Fitting a nanobody to a helical face of a bacterial toxin domain

A surface that mixes oily, polar and charged side chains poses a chemical problem: a binder must cover the nonpolar parts while compensating any polar group that it shuts away from water. The helical site considered here, on the Novel toxin 16 domain-containing protein from Bradyrhizobium sp., was such a surface. The binder was a nanobody of 113 residues. All structures and binding outcomes were predicted from models of the complex, and none was measured.

Target sequence: MVAVQQCSDAVKNFLQNNVNQICKPYPRRCRPGDSCQSMDDRIVQFSQCANARKTIDDVCFGGGDYGHQIAYTSARQDAAICVGLTPTAHRHDDS

Starting nanobody: EVQLVESGGGVVQPGGSLRLSCVASRIIVSLYNMAWYRQTPGNQRDWLATILSSGTTLYADSVKGRFTVSRDNAKNTVYLQMNSLRPEDTALYYCRDLPNDYWGQGTLVTVSS

Folding the sequences together gives this model.
Amino acid sequence: MVAVQQCSDAVKNFLQNNVNQICKPYPRRCRPGDSCQSMDDRIVQFSQCANARKTIDDVCFGGGDYGHQIAYTSARQDAAICVGLTPTAHRHDDS
Amino acid sequence: EVQLVESGGGVVQPGGSLRLSCVASRIIVSLYNMAWYRQTPGNQRDWLATILSSGTTLYADSVKGRFTVSRDNAKNTVYLQMNSLRPEDTALYYCRDLPNDYWGQGTLVTVSS
């Protein structure tokens, strides 16, 4: 089933430009050994991209656009990877 | 957990005005994209307005020029100012935290002569 656009073209174009500005360029994934600051920055970047994708999908496509859904899920997963590595990068307080 | 509490609904005459409030807990509304929807029985919820975390506002064509979304960060509250109300604006109005899929309980607006 193809998601039907439910917002005006002006709103869709604005939100799509917002996605393009926030999600491009897309940072590489966090990995063990990345600095705390770089992982914190990427958590913000991935989360902002996920929020932009969710917004256009919900506002314009009722949450039904496959492309925005995949991109939303991927950005959330990329943020979660950084969150999961944070204790390693920050060194545990008591170790 | 996040809670969204809508209020300010009521009965108003055509051409009248109401201001709806959405008070949030456990999130800071200025960090999220917040939206207003409405629903009539037997229909899906209709998107009305969004205020982005940046402060930019967007509106559905059916309400543009009549409704204004805003927020007060000190009160952690999002507002929907509704002017020039019509009988077809009668609905249950919802506040939503778009990024986190939270819905408020809704507030009923009835526009009748």

Numbering runs sequentially along each chain, without an antibody numbering scheme. At the start, the binder's framework residue W47 lay against target V11 and V59, while T56 and L58 in its CDR2 loop covered target F14 and, through L58, L15. In CDR1, N33 hydrogen-bonded to target T55. In CDR3, P99 touched target N51, and R96 and D101 faced the target's charged pair, K54 and D58. Each step made one substitution in the best design so far, and only improvements were carried forward.

The first step was L58I in CDR2, which plausibly made the modelled interface less stable. Leucine had rested on target F14 and L15, whereas the isoleucine variant could not be placed reliably. Isoleucine is just as nonpolar but branches nearer the backbone, so shape may have been the difficulty.

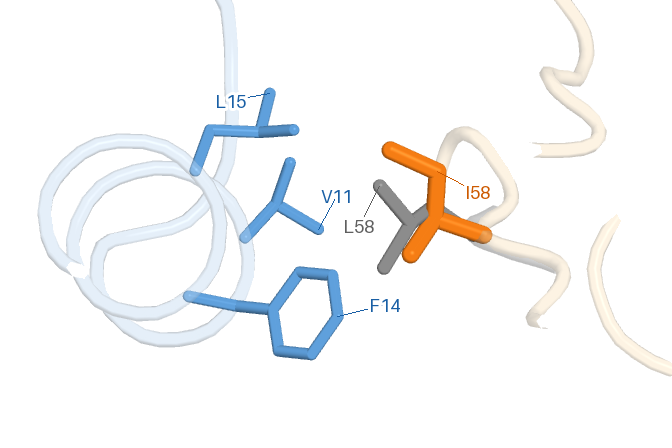
L58I beside target V11, F14 and L15, with the old side chain gray, the new one orange and target residues blue. These views use one predicted model apiece and draw its polar contacts as dashes; the discussion ignores those that don't recur across predictions.

Next came L98H in CDR3, predicted to bind better than the starting design. Leucine had only grazed target K54, T55, D58 and V59. Histidine settled against T55 and D58 and hydrogen-bonded to D58. Its ring offers both a flat surface and a hydrogen-bond donor, which probably suited this polar patch. The substitution was kept.

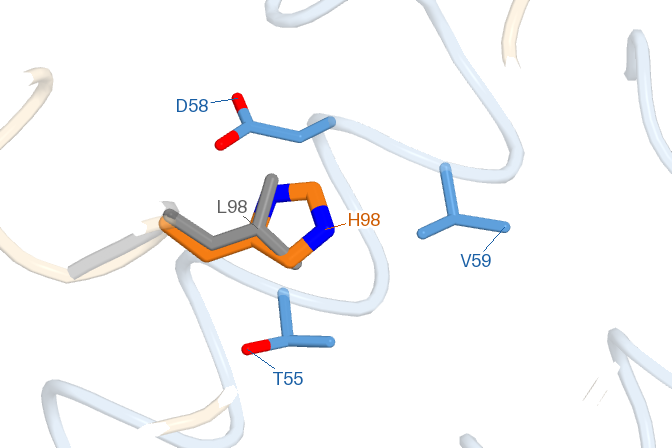
L98H with target T55, D58 and V59.

With R96H, also in CDR3, predicted affinity rose. Arginine had formed a salt bridge with target D58 but also brought positive charge close to target K54. Histidine, shorter and mostly neutral, hydrogen-bonded to D58 without that repulsion, a likely source of the gain. Binder N33 also gained contact with target N51, and binder D101 with K54. H96 joined H98 in the best design so far.

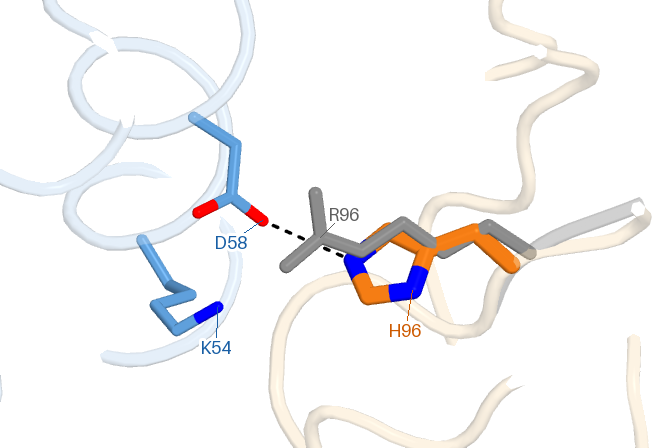
R96H with target K54 and D58.

After L52I in CDR2, the predicted interface was less stable. Both side chains lay against target F14, so the contacts did not explain the loss. Leucine stayed.

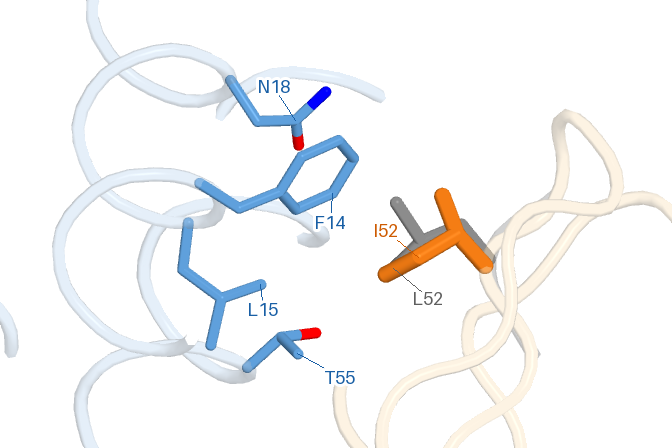
L52I among target F14, L15, N18 and T55.

Relative to the best design so far, H98D was predicted to bind far worse. Histidine had contacted target T55, hydrogen-bonded to D58 and made a backbone hydrogen bond to K54. With aspartate, no dependable binding arrangement emerged. A carboxylate facing the target's own D58 would presumably replace attraction with repulsion.

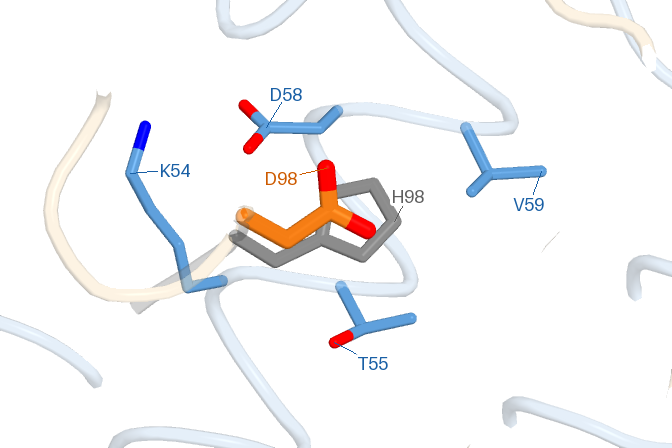
H98D near target K54, T55, D58 and V59.

Y59W in CDR2 left predicted affinity about level and was not adopted. Tyrosine and tryptophan each merely brushed target V11, suggesting that the position was too peripheral for a larger ring to help.

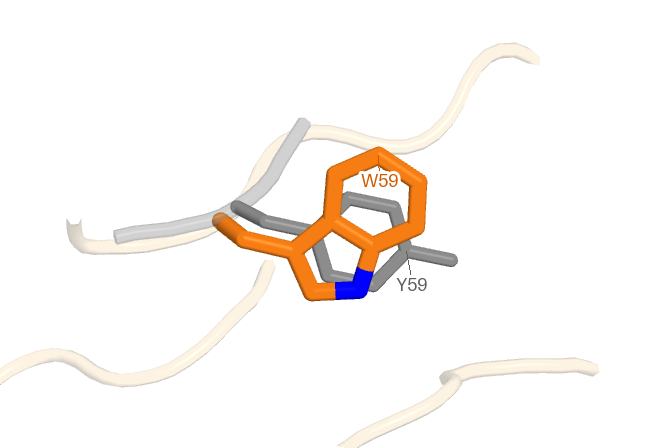
Y59W, with no target residue close enough to be drawn.

The modelled interface after L52E was much less stable. Leucine's contact with target F14 gave way to a complex whose geometry was uncertain. Burying glutamate against an aromatic ring would strip water from a charge with little in return, a plausible cause.

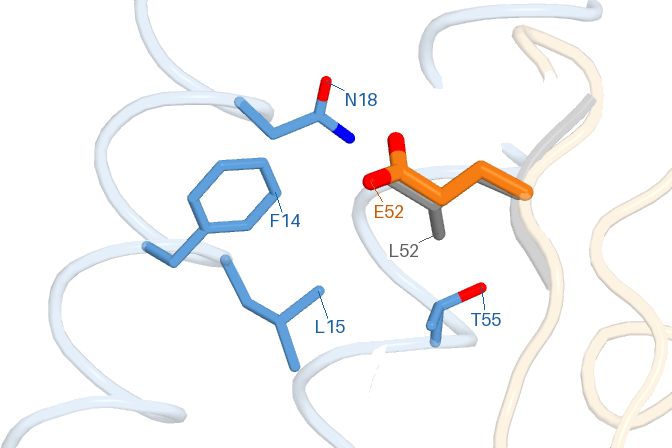
L52E laid onto the earlier design's pose, with target F14, L15, N18 and T55.

T56A in CDR2 probably bound about as well as the best design so far, according to the models. Alanine still touched target F14, as threonine had, so the hydroxyl and extra methyl group seemed dispensable. With no gain, threonine remained.

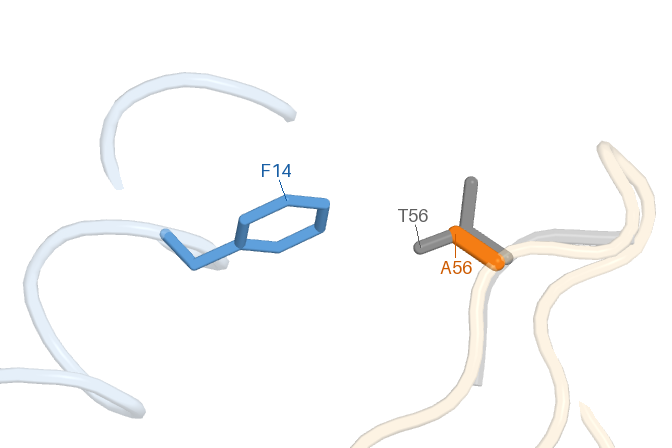
T56A beside target F14.

Computed affinity fell sharply with N33W in CDR1. Asparagine had nestled against target N51 and T55, hydrogen-bonding to both, while the tryptophan variant had no trustworthy placement. The bulky indole probably could neither fit this space nor reproduce the small amide's bonds.

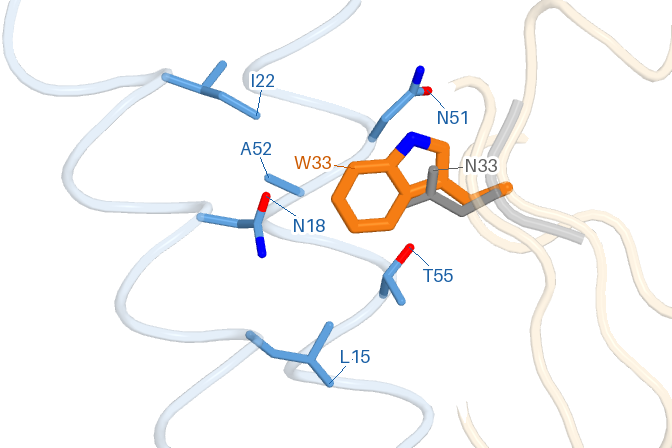
N33W among target L15, N18, I22, N51, A52 and T55.

L52K gave a predicted interface that was far less stable. Where leucine had met target F14, lysine left the binder's position unresolved. Since both signs of charge fared much worse than isoleucine, this spot appeared to need a nonpolar side chain, with shape a finer preference.

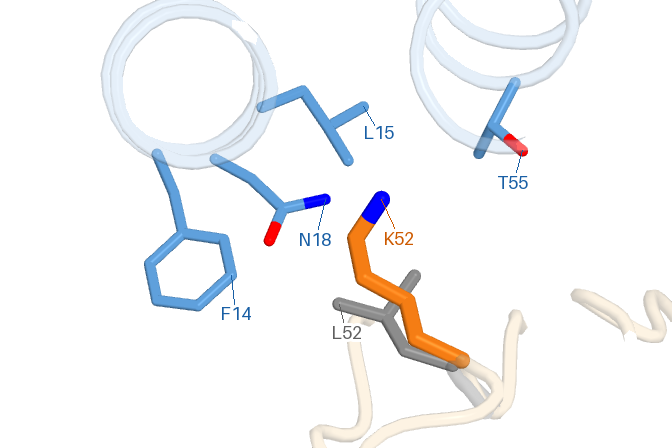
L52K laid onto the earlier design's pose, with target F14, L15, N18 and T55.

Y32F in CDR1 was expected to bind about the same as the best design so far, and was set aside. Either ring made only glancing contact with target N51, so the tyrosine hydroxyl apparently contributed little in this design.

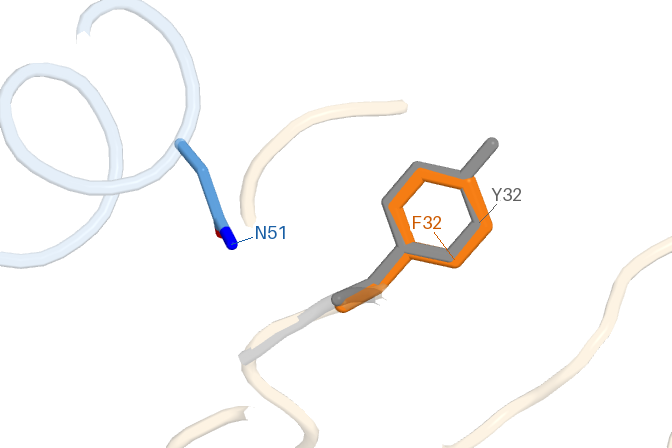
Y32F beside target N51.

Predicted affinity was also little changed by D101G in CDR3. Aspartate had formed a salt bridge with target K54 while sitting near the like charge of target D58, and glycine made no lasting contact. Losing an attraction and a repulsion together may have roughly cancelled out. Aspartate was retained.

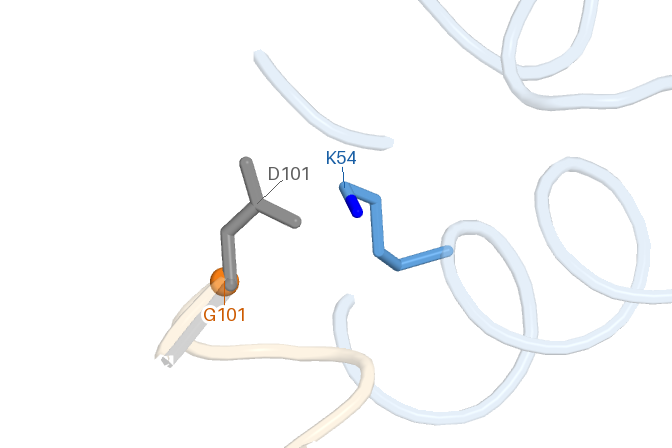
D101G near target K54.

The modelled complex after L58Y was less stable. Leucine had covered target F14 and L15, but tyrosine met V11, L15 and V59, and the binder shifted. Binder Y37 and W47 reached target D58, while binder W47 left V11, binder T56 left F14, and binder N33 lost a hydrogen bond to N51. The larger ring seemed to be accommodated at the expense of the existing fit.

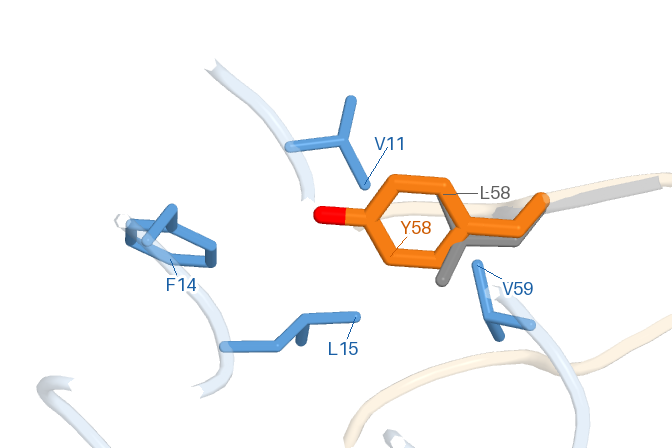
L58Y with target V11, F14, L15 and V59, the old binder laid onto the new pose.

The reversion H98L, now in a binder carrying H96, was predicted to bind far worse than the best design so far. Leucine still lay against target T55 and D58, but the side-chain hydrogen bond to D58 and the backbone one to K54 disappeared. Binder H96 also lost its bond to D58, and binder N33 drew back from T55. Histidine at 98 may therefore have helped to position its neighbours.

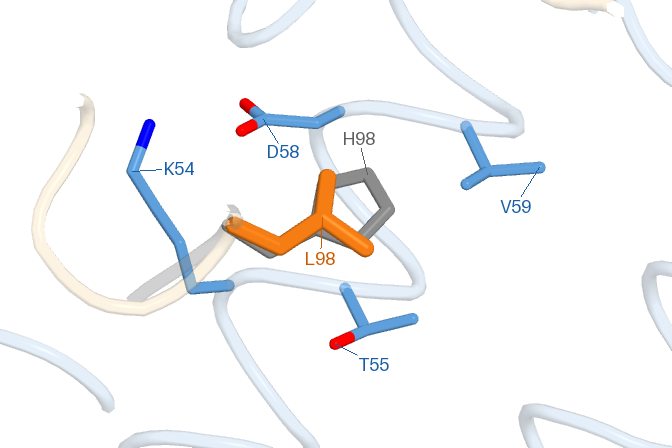
H98L with target K54, T55, D58 and V59.

Computed affinity went up with P99L in CDR3. Proline had touched target N51 and made a backbone hydrogen bond to Y72. Leucine kept these, spread over S47, A50 and R76, and added a backbone bond to R76. Binder L31 and Y32 also reached target Q48, and Y32 met S47. The wider coverage apparently outweighed hydrogen bonds lost from binder N33 to N51, H96 to D58 and the H98 backbone to K54. L99 was carried forward.

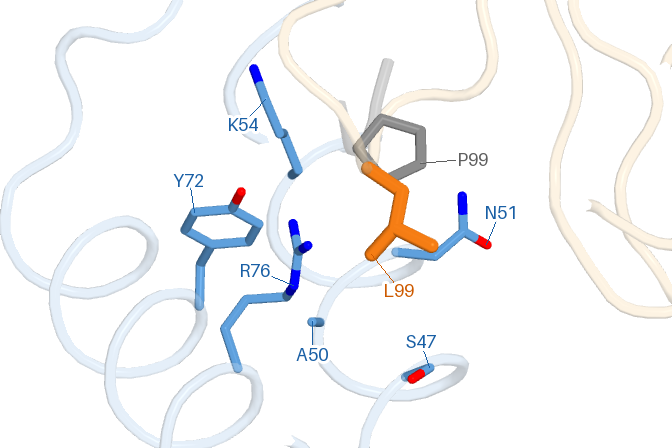
P99L among target S47, A50, N51, K54, Y72 and R76.

After L99D, the predicted interface was much less stable. Of leucine's partners on the target, aspartate kept only N51, losing S47, A50 and the backbone bonds to Y72 and R76. Binder N33 also stopped resting on N51. A carboxylate was probably a poor cover for a patch that leucine could occupy without giving up any hydration of charge.

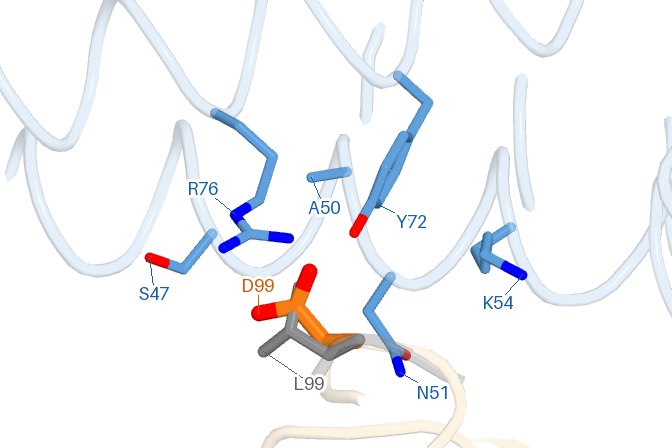
L99D among target S47, A50, N51, K54, Y72 and R76.

L58M was expected to bind worse than the best design so far. Methionine kept target F14 and L15 and added V11. Binder H96, H98 and D101 regained polar bonds to target D58 or K54, but binder L31 and Y32 lost their hold around target S47 and Q48. That trade, or methionine's flexibility, might account for the decline, though the contacts did not settle it.

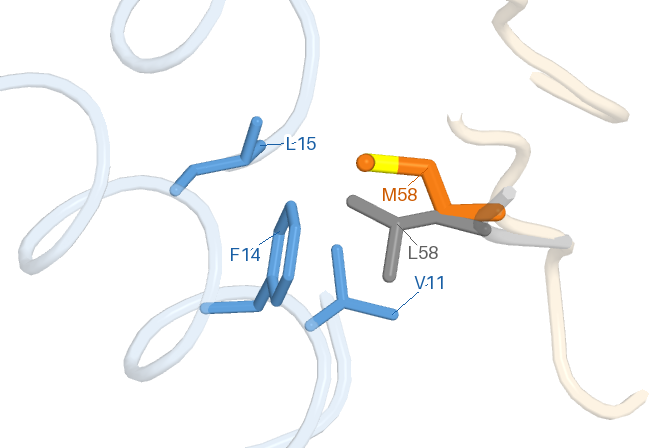
L58M with target V11, F14 and L15.

Predicted affinity dropped steeply with L99E. Glutamate kept target N51 and formed a salt bridge with R76, but gave up leucine's contacts with S47 and A50 and its backbone bonds. Binder N33 and D97 lost contacts with N51, while binder D101 returned to target K54 and D58. As with aspartate, the lost fit seemed decisive, and an ion pair did not repay it.

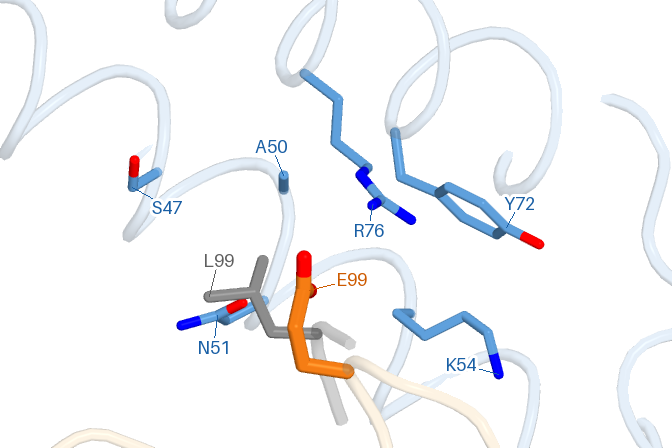
L99E among target S47, A50, N51, K54, Y72 and R76.

With H98M, the modelled interface was far less stable. Histidine had lain against target K54, T55 and D58, bonding to D58 and, through its backbone, to N51. Methionine offered only contact with T55 and a backbone bond to K54. Binder L52 regained target F14 and D101 its salt bridge, but binder L31 and Y32 slipped from the target's S47 and Q48 region. Like leucine and aspartate, methionine lacked a side-chain donor for D58, the likely common cause.

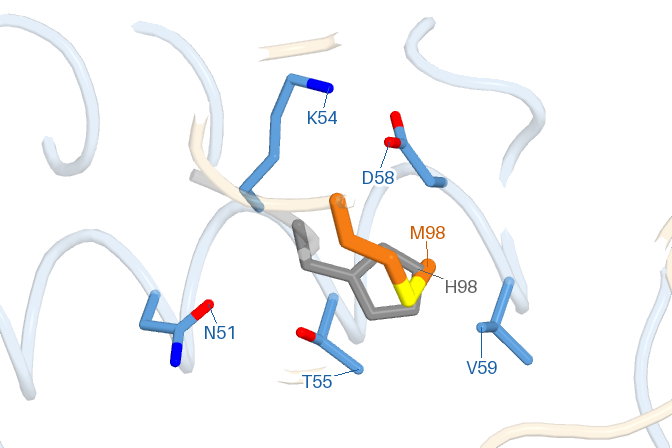
H98M with target N51, K54, T55, D58 and V59.

The best design overall carried R96H, L98H and P99L, all in CDR3. It was predicted to bind far better than the start, and its interface was modelled with confidence.

Final nanobody: EVQLVESGGGVVQPGGSLRLSCVASRIIVSLYNMAWYRQTPGNQRDWLATILSSGTTLYADSVKGRFTVSRDNAKNTVYLQMNSLRPEDTALYYCHDHLNDYWGQGTLVTVSS

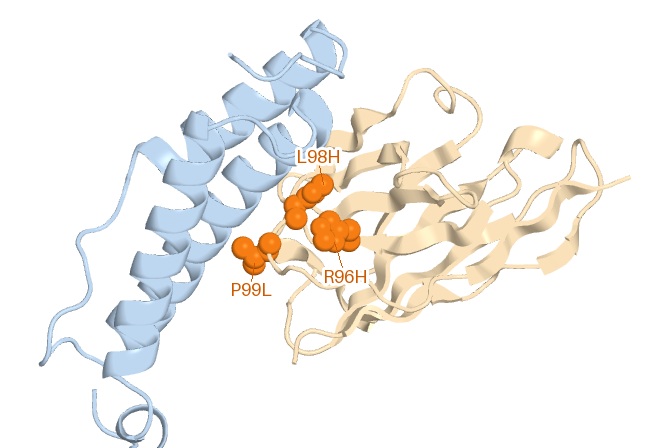
The whole final complex, with the target pale blue, the binder pale orange and the side chains that differ from the start as orange spheres.

On this target, the predictions favored histidine at binder position 98, lying against target K54 and T55 and hydrogen-bonding to D58. They favored leucine at 99, covering target S47, A50, N51 and R76 with its backbone bonded to Y72 and R76, and the small amide of binder N33 among target N18, N51 and T55. Histidine was preferred to arginine at binder position 96, although it held no steady target contact in the final model.

At the nonpolar end, the predictions favored leucine at binder position 58, over target F14 and L15, and at 52, which met target F14 or N18 depending on the design. Binder W47 covered target V11 and V59 but was never varied. Binder positions 32, 56, 59 and 101 tolerated the one substitution tried at each. The changes to avoid, by these predictions, were charge at binder position 52, acids at 98 or 99, nonpolar replacements at 98, a bulky ring at 33, and departures from leucine's shape at 52 and 58.